The target is ScpB, a subunit of the bacterial SMC-Scp complex: MKGKEMSETDELKPIVETLLFASGEPLTLERIRQLFPQDDMPTLAHLHKTIKALQHDYSGRPLELKELATGFCFQTKTAYAAWIAKLWEEKPPRFSRALLETLALIAYRQPITRAEIEDIRGVAVSPTIVKNLLEREWIHIIGHKELPGRPALFATTKRFLEHFNLKDLTELPALPQIEQNSAQTEQKEEKVEEIAKNP

The starting design is an 86-residue helical minibinder: SAVRRRLILRAARLAFLKFIVRDRRRRNPHKGNPSEVDAKLDEAAELVTRLARALEEGGEDDAEALLRQLEEAVDELVEELEEEDE

The predicted pose of the binder on its target:
């Protein structure tokens, strides 16, 4: 090897693949980019192309590379979930009717107060349900209304999106066109950004 | 109106139930017969669509009848999912 030097930049795809495999959690493109030396950082555009190439490479495999709200990760395809379930021998968590209704209303009508949830449901919302959703970090308080008592405003979090294997709220099933079309879309985008900036 | 509020609740609940069913199948697609659940989901989705149209046309009596049918269909769906959890 007379004077030959190996190029480390020729290996972007296998490097990214290895990082995603070994991570144990989703990685954003910016996080992946920051793992490279500063004088050898790939562009976000190059990483995005690399991700798409990897997704294509896995199209025929029992694994897939999926984008979630918290970044990219490898996961098993649903066709093999029955085999994976044999490893755990545990049942998935159950959802009560009241928990499902409360979470759904927050997801589709955020930002929303407990009183507003109660108005739509027609029954009181159990403090235990709201506490459970907060402890799971599926919802977060993003502000307070300018009313007596300054009631908290709830919204979903990136943890909610990650748990349910979503990239963003637009992947939730659409509601029928009633009052919610433009307001739902604009509110979701604005409130997600507000959550990130206004703890 | 009270009927419109109840439609929003039921539509949101149904949409999220459809999502929960998909998530459960992704995690644990055990053998069984999912066609009955899918049929109930399709029926409930059709009822939501018809209910939204009835409300736009000002037919509150028709909307109330459809709302009752939707509530029954959703209750049956939840009962099916609870049995699968057993």

The site spans target helices and loops, with hydrophobic residues such as Leu100 and Phe164 and charged ones such as Arg97 and Glu101. All structures and binding effects here are computed, and none has been measured. Each variant is built on and compared with the current lead, initially the starting design.

Do F16D in the binder's first helix and V48F in its second improve, impair or maintain binding? The starting design has no reliable docking position, so neither old residue has known contacts.

They likely impair it. The variant also lacks a reliable position, leaving no contacts to explain the decline.

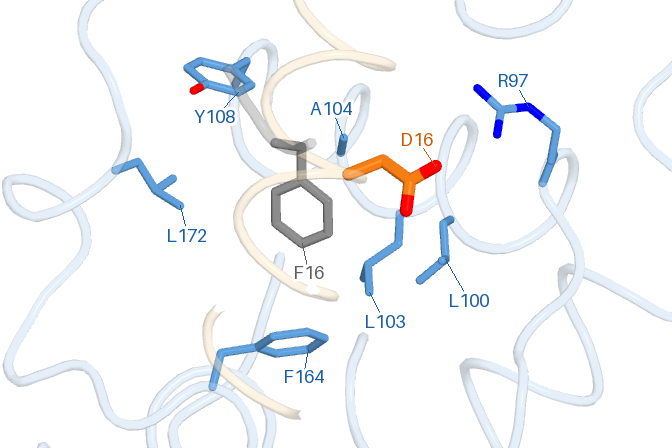
F16D near target Leu100, Tyr108 and Phe164, with the old side chain gray, the new one orange and target residues blue, as in all close-ups. Throughout, dashed lines are the polar contacts of just the one model drawn; the text goes by what most predictions agree on, which may be fewer bonds.

What is the expected outcome of A15L, at a first-helix alanine with no established contacts?

Binding is probably diminished. Leucine adds bulk, but the complex remains too uncertain to show whether crowding is responsible.

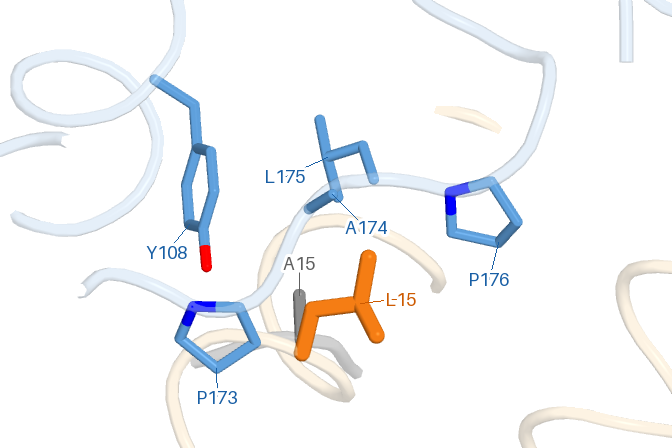
A15L near target Tyr108, Pro173 and Leu175.

What does R27M do to predicted affinity? Binder Arg27, late in the first helix, has no assignable partner.

It lowers it. Methionine removes a positive charge and hydrogen-bond donors, though without a dependable model the cause is unknown.

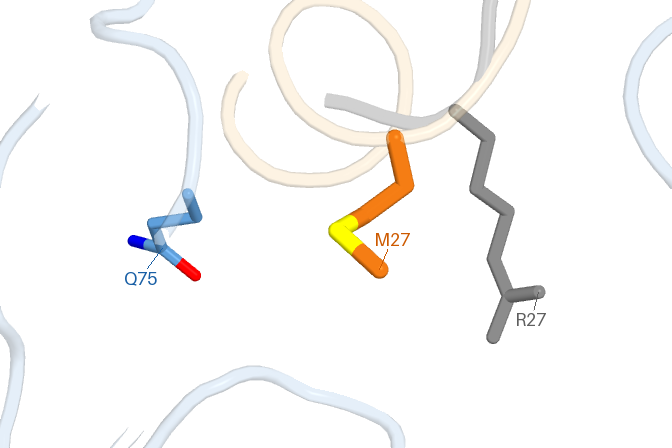
R27M near target Gln75, with the old binder superimposed on the new pose.

With I8Q in the first helix and D85S in the tail, would the binder hold on more firmly? Neither old residue has defined contacts.

Yes, more firmly, by prediction, and this variant becomes the current lead. A credible complex emerges, with binder Gln8 hydrogen-bonding to target Arg109 and Glu179, and binder Ser85 resting on target Pro92. Glutamine may suit these charged neighbors because it both donates and accepts hydrogen bonds, but either substitution could be responsible.

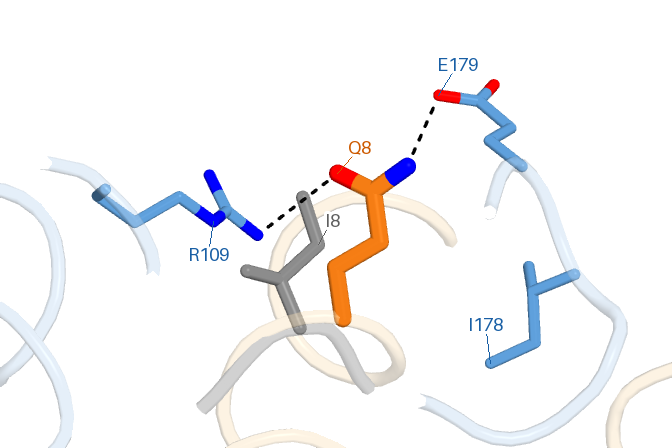
I8Q near target Arg109, Ile178 and Glu179.

Suppose L9I and A15G are introduced in the first helix: what happens to binding? Binder Leu9 lies against target Glu101, Leu105 and Ile120, and binder Ala15 against target Tyr108.

Predicted binding decreases, and the docking becomes uncertain. Both replacements favor helices less than the originals, which might unsettle this face, but their effects cannot be separated.

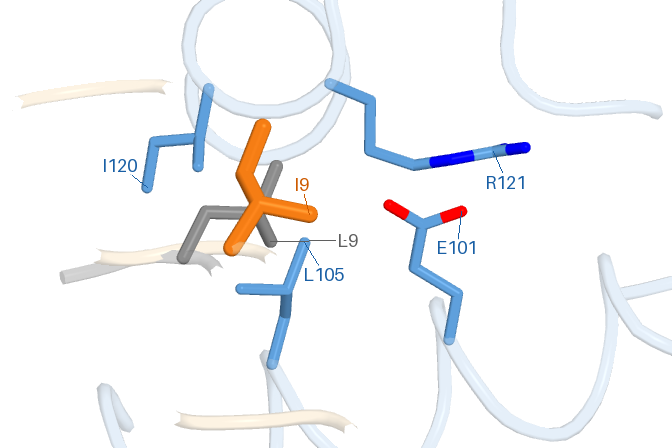
L9I near target Glu101, Leu105, Ile120 and Arg121.

Do F16L and D23V, both in the first helix, improve, impair or maintain binding? Binder Phe16 nestles among target Leu100, Leu103, Ala104, Tyr108 and Phe160, while binder Asp23 meets target Phe164.

They likely impair it, and no trustworthy arrangement survives. Leucine may underfill the hydrophobic pocket, although D23V could also be at fault.

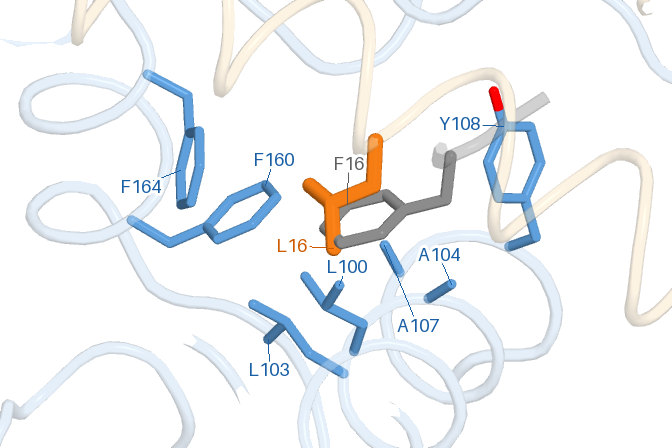
F16L near target Leu103, Tyr108, Phe160 and Phe164.

What is the expected outcome of N28G? Binder Asn28, in the loop after the first helix, only grazes target Ala85.

Binding is probably diminished, and the complex loses definition. So faint a contact hardly explains this; glycine may make the loop too flexible.

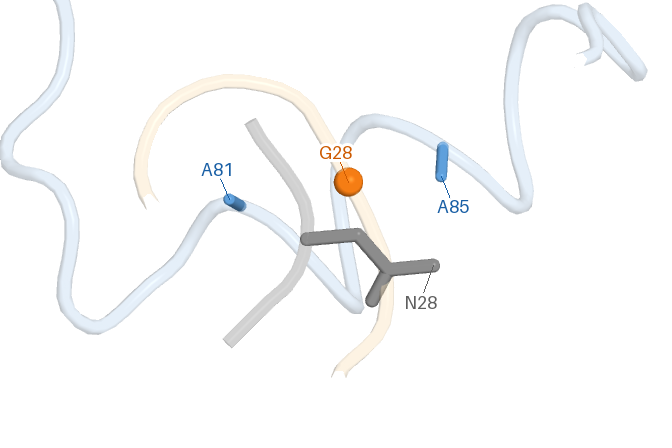
N28G near target Ala81 and Ala85.

What does A12F do to predicted affinity? Binder Ala12, in the first helix, sits against target Tyr108.

It leaves it about unchanged, and the substitution is not kept. The new ring contacts target Tyr108, Arg109 and Leu175. However, binder Gln8 loses its hydrogen bond to target Arg109 and binder Arg10 its salt bridge to target Glu101, perhaps cancelling the added packing.

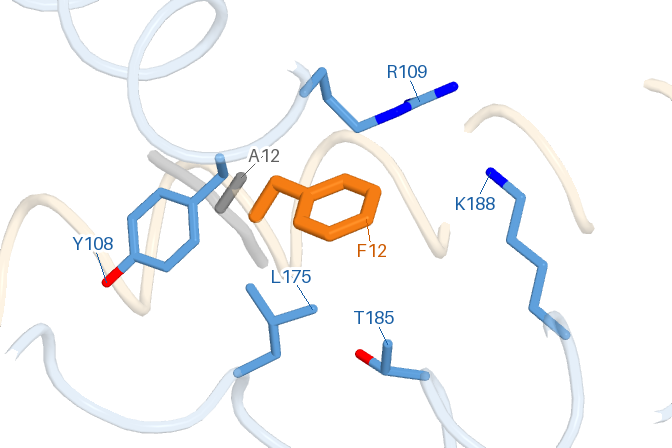
A12F near target Tyr108, Arg109 and Leu175.

With P29W, would the binder hold on more firmly? Its loop residue Pro29 rests on target Ala81.

Yes, the prediction is for a firmer hold, and P29W joins the current lead. Binder Trp29 lies against target Pro92 and Pro93, whose rings offer good packing for an aromatic face. Binder Asn28 now contacts target Ala81 and Ala82, and binder Ser85 hydrogen-bonds to the backbone of target Pro93, so the benefit may extend beyond the tryptophan itself.

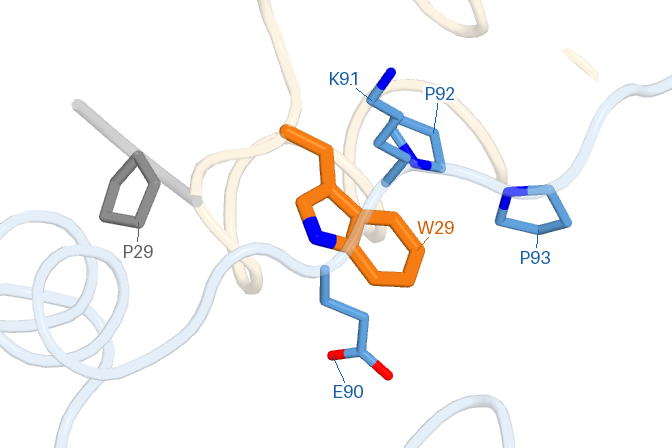
P29W near target Glu90, Lys91, Pro92 and Pro93, with the old binder superimposed on the new pose.

Suppose R27Q is introduced: what happens to binding? Binder Arg27 now hydrogen-bonds to both the backbone and side chain of target His163.

Predicted binding decreases. Glutamine merely brushes target Ala81 and is probably too short to replace arginine at His163. Binder Asp23 also leaves target Phe164 and binder Ser85 loses its bond to target Pro93, despite a new hydrogen bond from binder Glu82 to the backbone of target Arg97.

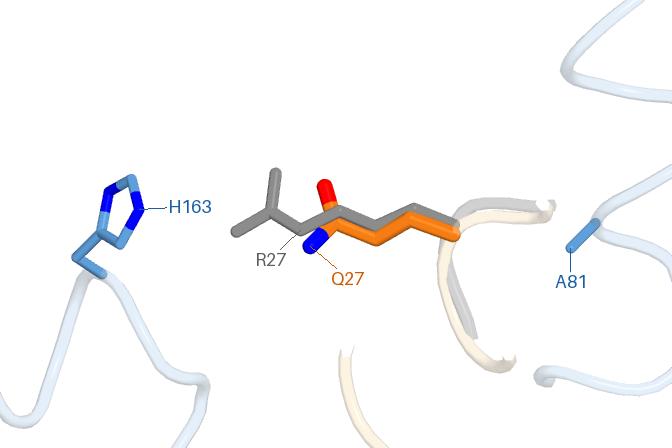
R27Q near target Ala81 and His163.

Do R4E and E86D, at opposite ends of the binder, improve, impair or maintain binding? Binder Arg4 has no lasting target contact, and binder Glu86 only skims target Lys91 and Arg94.

They likely maintain it, and neither is kept. Neither new residue engages the target steadily, and binder Ser85 loses contacts with target Pro93 and Arg94 at little apparent cost. These ends seem peripheral.

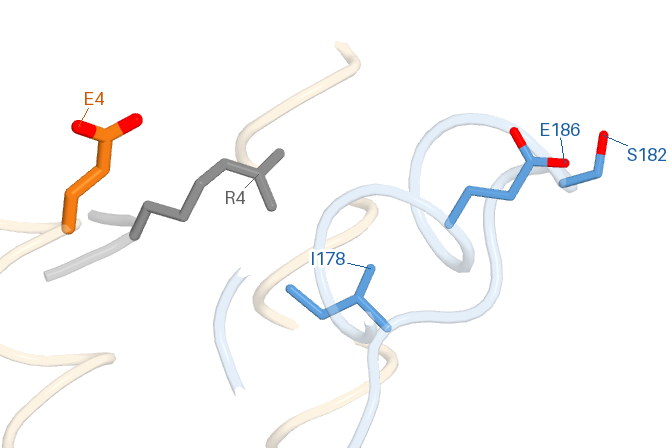
R4E near target Ile178, Ser182 and Glu186.

What is the expected outcome of F16Y? Binder Phe16 is surrounded by target Leu100, Leu103, Ala104, Ala107, Tyr108 and Phe160.

Binding is probably diminished. Tyrosine retains only the Leu100 contact, binder Ile20 leaves target Phe164, and binder Arg24 and Ser85 lose hydrogen bonds to the backbone of target Pro93. The pocket seems to accommodate the added hydroxyl poorly. With the aspartate and leucine variants, this suggests a need for a large, wholly nonpolar side chain, though only tyrosine is tested alone.

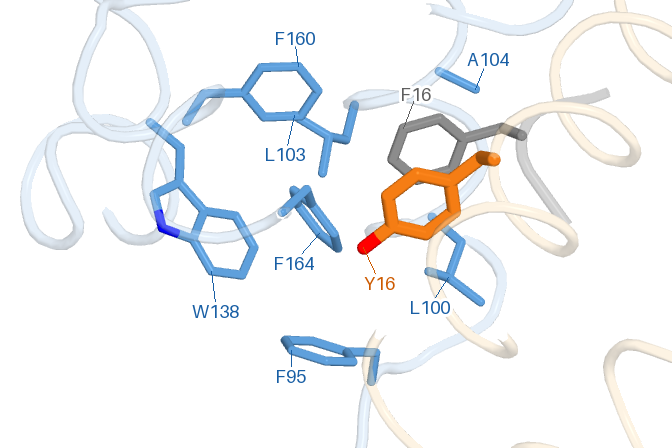
F16Y near target Leu100, Leu103, Phe160 and Phe164.

What do A2R and R27Q together do to predicted affinity? Binder Ala2, at the start of the first helix, has no persistent partner, while binder Arg27 bonds to target His163.

They lower it. Binder Arg2 finds no steady partner either, and binder Gln27 again gives up His163 for a faint touch on target Ala81. Since R27Q is unfavorable alone, it is the likelier cause.

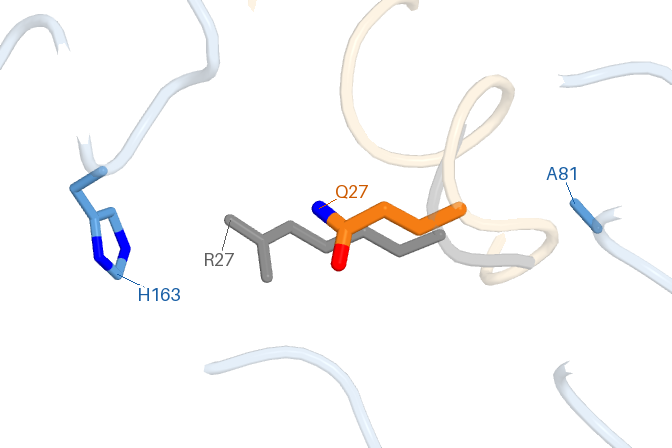
R27Q near target Ala81 and His163.

With A12L and R26W in the first helix, would the binder hold on more firmly? Binder Ala12 lightly touches target Ala104, Leu105, Tyr108 and Leu175, and binder Arg26 lies against target Thr78 and Asn165.

No, it is predicted to hold far less firmly, with no reliable docking. The earlier tolerance of phenylalanine at position 12 argues against size alone there. Tryptophan may suit the polar surroundings of position 26 poorly, but neither substitution is isolated.

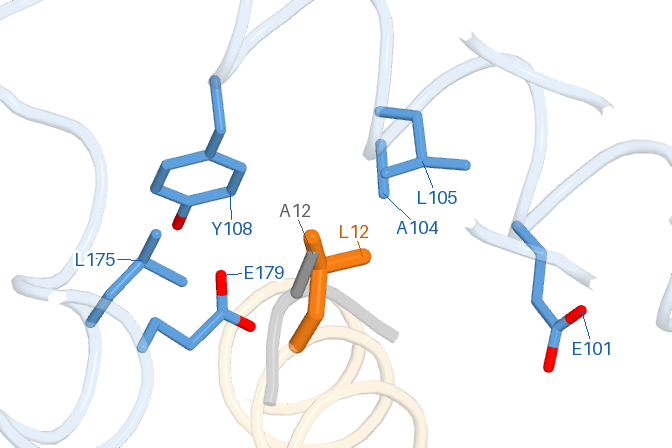
A12L near target Ala104, Leu105, Tyr108 and Leu175.

Suppose F19L is introduced: what happens to binding? Binder Phe19, in the first helix, contacts target Phe164, Leu166, Leu172 and Pro173.

Predicted binding increases greatly, and F19L enters the current lead. Leucine keeps these contacts except Leu172. Binder Arg5 gains target Asp119, binder Ala45 gains target Pro176, and binder Phe16 trades target Leu100 for Phe164. Binder Arg13 escapes the like charge of target Arg97, though it loses a salt bridge to target Glu101. The smaller hydrophobic side chain may let the whole helix seat better.

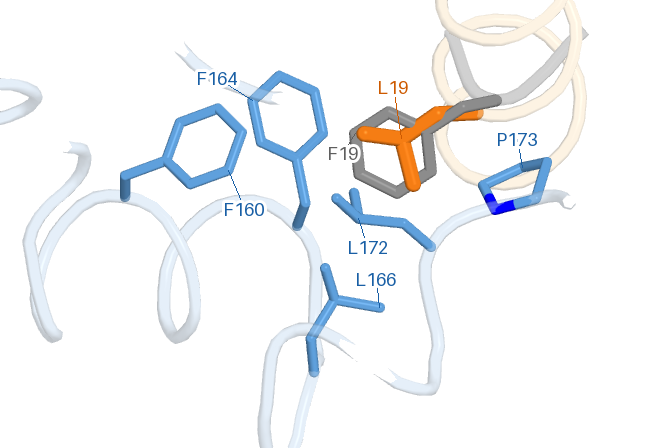
F19L near target Phe164, Leu166, Leu172 and Pro173.

Do Q8V and L9K improve, impair or maintain binding? Binder Gln8 now only grazes target Arg109 and Ile120, while binder Leu9 rests on target Glu101, Leu105 and Arg121.

They likely impair it severely. Valine packs against Arg109 and Ile120, and lysine keeps Glu101 and Arg121, hydrogen-bonding to the latter's backbone. But the Leu105 contact disappears, and binder Val48 leaves target Pro176. Lost hydrophobic packing may outweigh the new bond, although valine could share the blame.

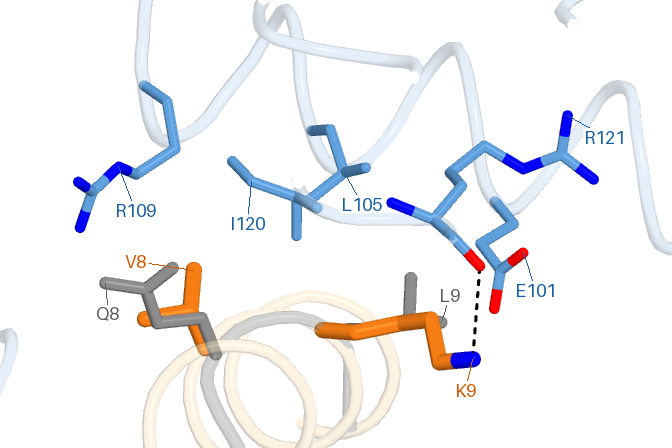
L9K and Q8V near target Glu101, Leu105, Arg109, Ile120 and Arg121.

What is the expected outcome of A15G with E82N? Binder Ala15 contacts target Tyr108 and Leu175, while binder Glu82, in the third helix, just reaches target Leu100.

Binding is probably about unchanged, so the current lead stands. The glycine backbone hydrogen-bonds to target Tyr108, and the asparagine forms hydrogen bonds with target Arg94 and the backbone of Phe95. Binder Phe16, Ile20 and Ala45 lose packing on target Tyr108, Phe164 and Pro176, respectively, so gains and losses may balance.

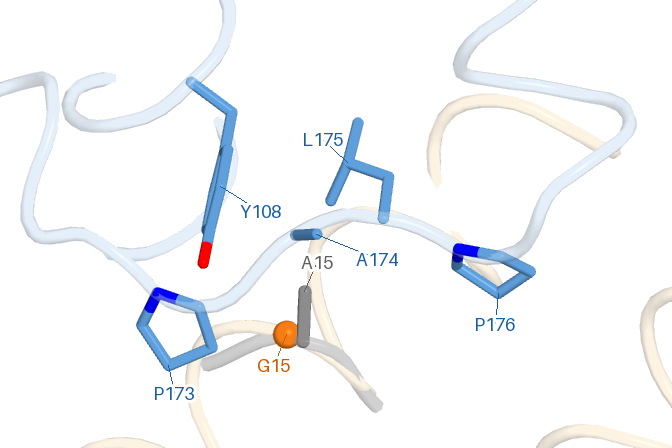
A15G near target Tyr108, Pro173 and Leu175.

What do A15V and E82Y do to predicted affinity? Again, binder Ala15 starts against target Tyr108 and Leu175, and binder Glu82 at the fringe of target Leu100.

They lower it sharply. Valine keeps alanine's partners, and tyrosine lies against target Arg94, Phe95 and Leu100. However, binder Ala45 and Val78 lose target Pro176 and Arg97, respectively, and binder Arg13 returns near the like-charged Arg97 while regaining its salt bridge to target Glu101. Bulk at position 15 may displace the helix, consistent with A15L, but E82Y could do so too.

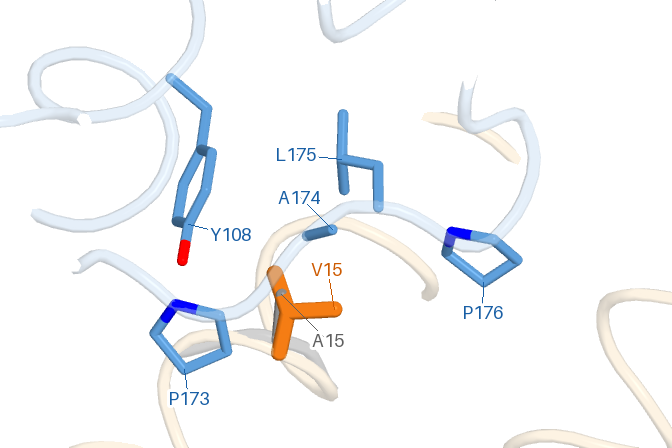
A15V near target Tyr108, Pro173 and Leu175.

The best design carries I8Q, F19L, P29W and D85S, and has a confidently modelled interface and far better predicted binding than the start: SAVRRRLQLRAARLAFLKLIVRDRRRRNWHKGNPSEVDAKLDEAAELVTRLARALEEGGEDDAEALLRQLEEAVDELVEELEEESE

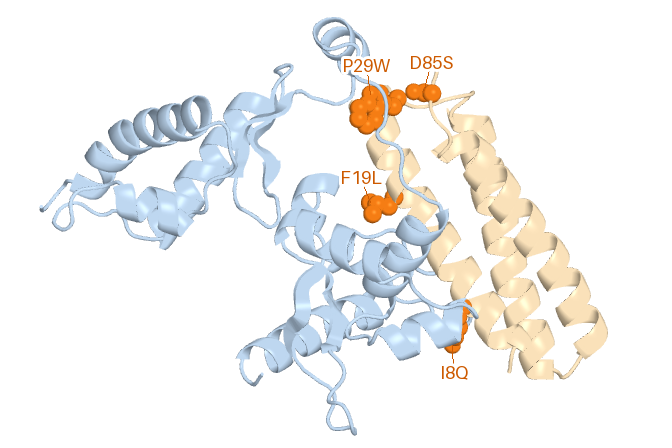
The whole final complex, with the target pale blue, the binder pale orange and side chains that differ from the start as orange spheres.

The predictions favor a binder whose first helix presents carefully sized hydrophobic side chains. Binder position 16 suits phenylalanine, among target Leu103, Ala104, Tyr108, Phe160 and Phe164. Position 19 prefers leucine to phenylalanine against target Phe164, Leu166 and Pro173. On less direct evidence, position 9 suits leucine against target Leu105, and position 15 a small residue beside target Tyr108 and Leu175.

Around this core, the models favor binder Arg27 reaching the backbone of target His163, and binder Asn28 and Trp29 meeting the target's Ala81 to Ala85 surface and proline-rich loop. Binder Ala45 and Val48 add packing on target Pro176, and binder Glu83 pairs with target Arg97. Binder Gln8 and Ser85 are supported only as a pair.

The predictions discourage a polar group at binder position 16, bulk at 15, a shorter neutral side chain at 27 and glycine at 28. Extra local contacts appear to offer little when they disturb the fit of the rest of the interface.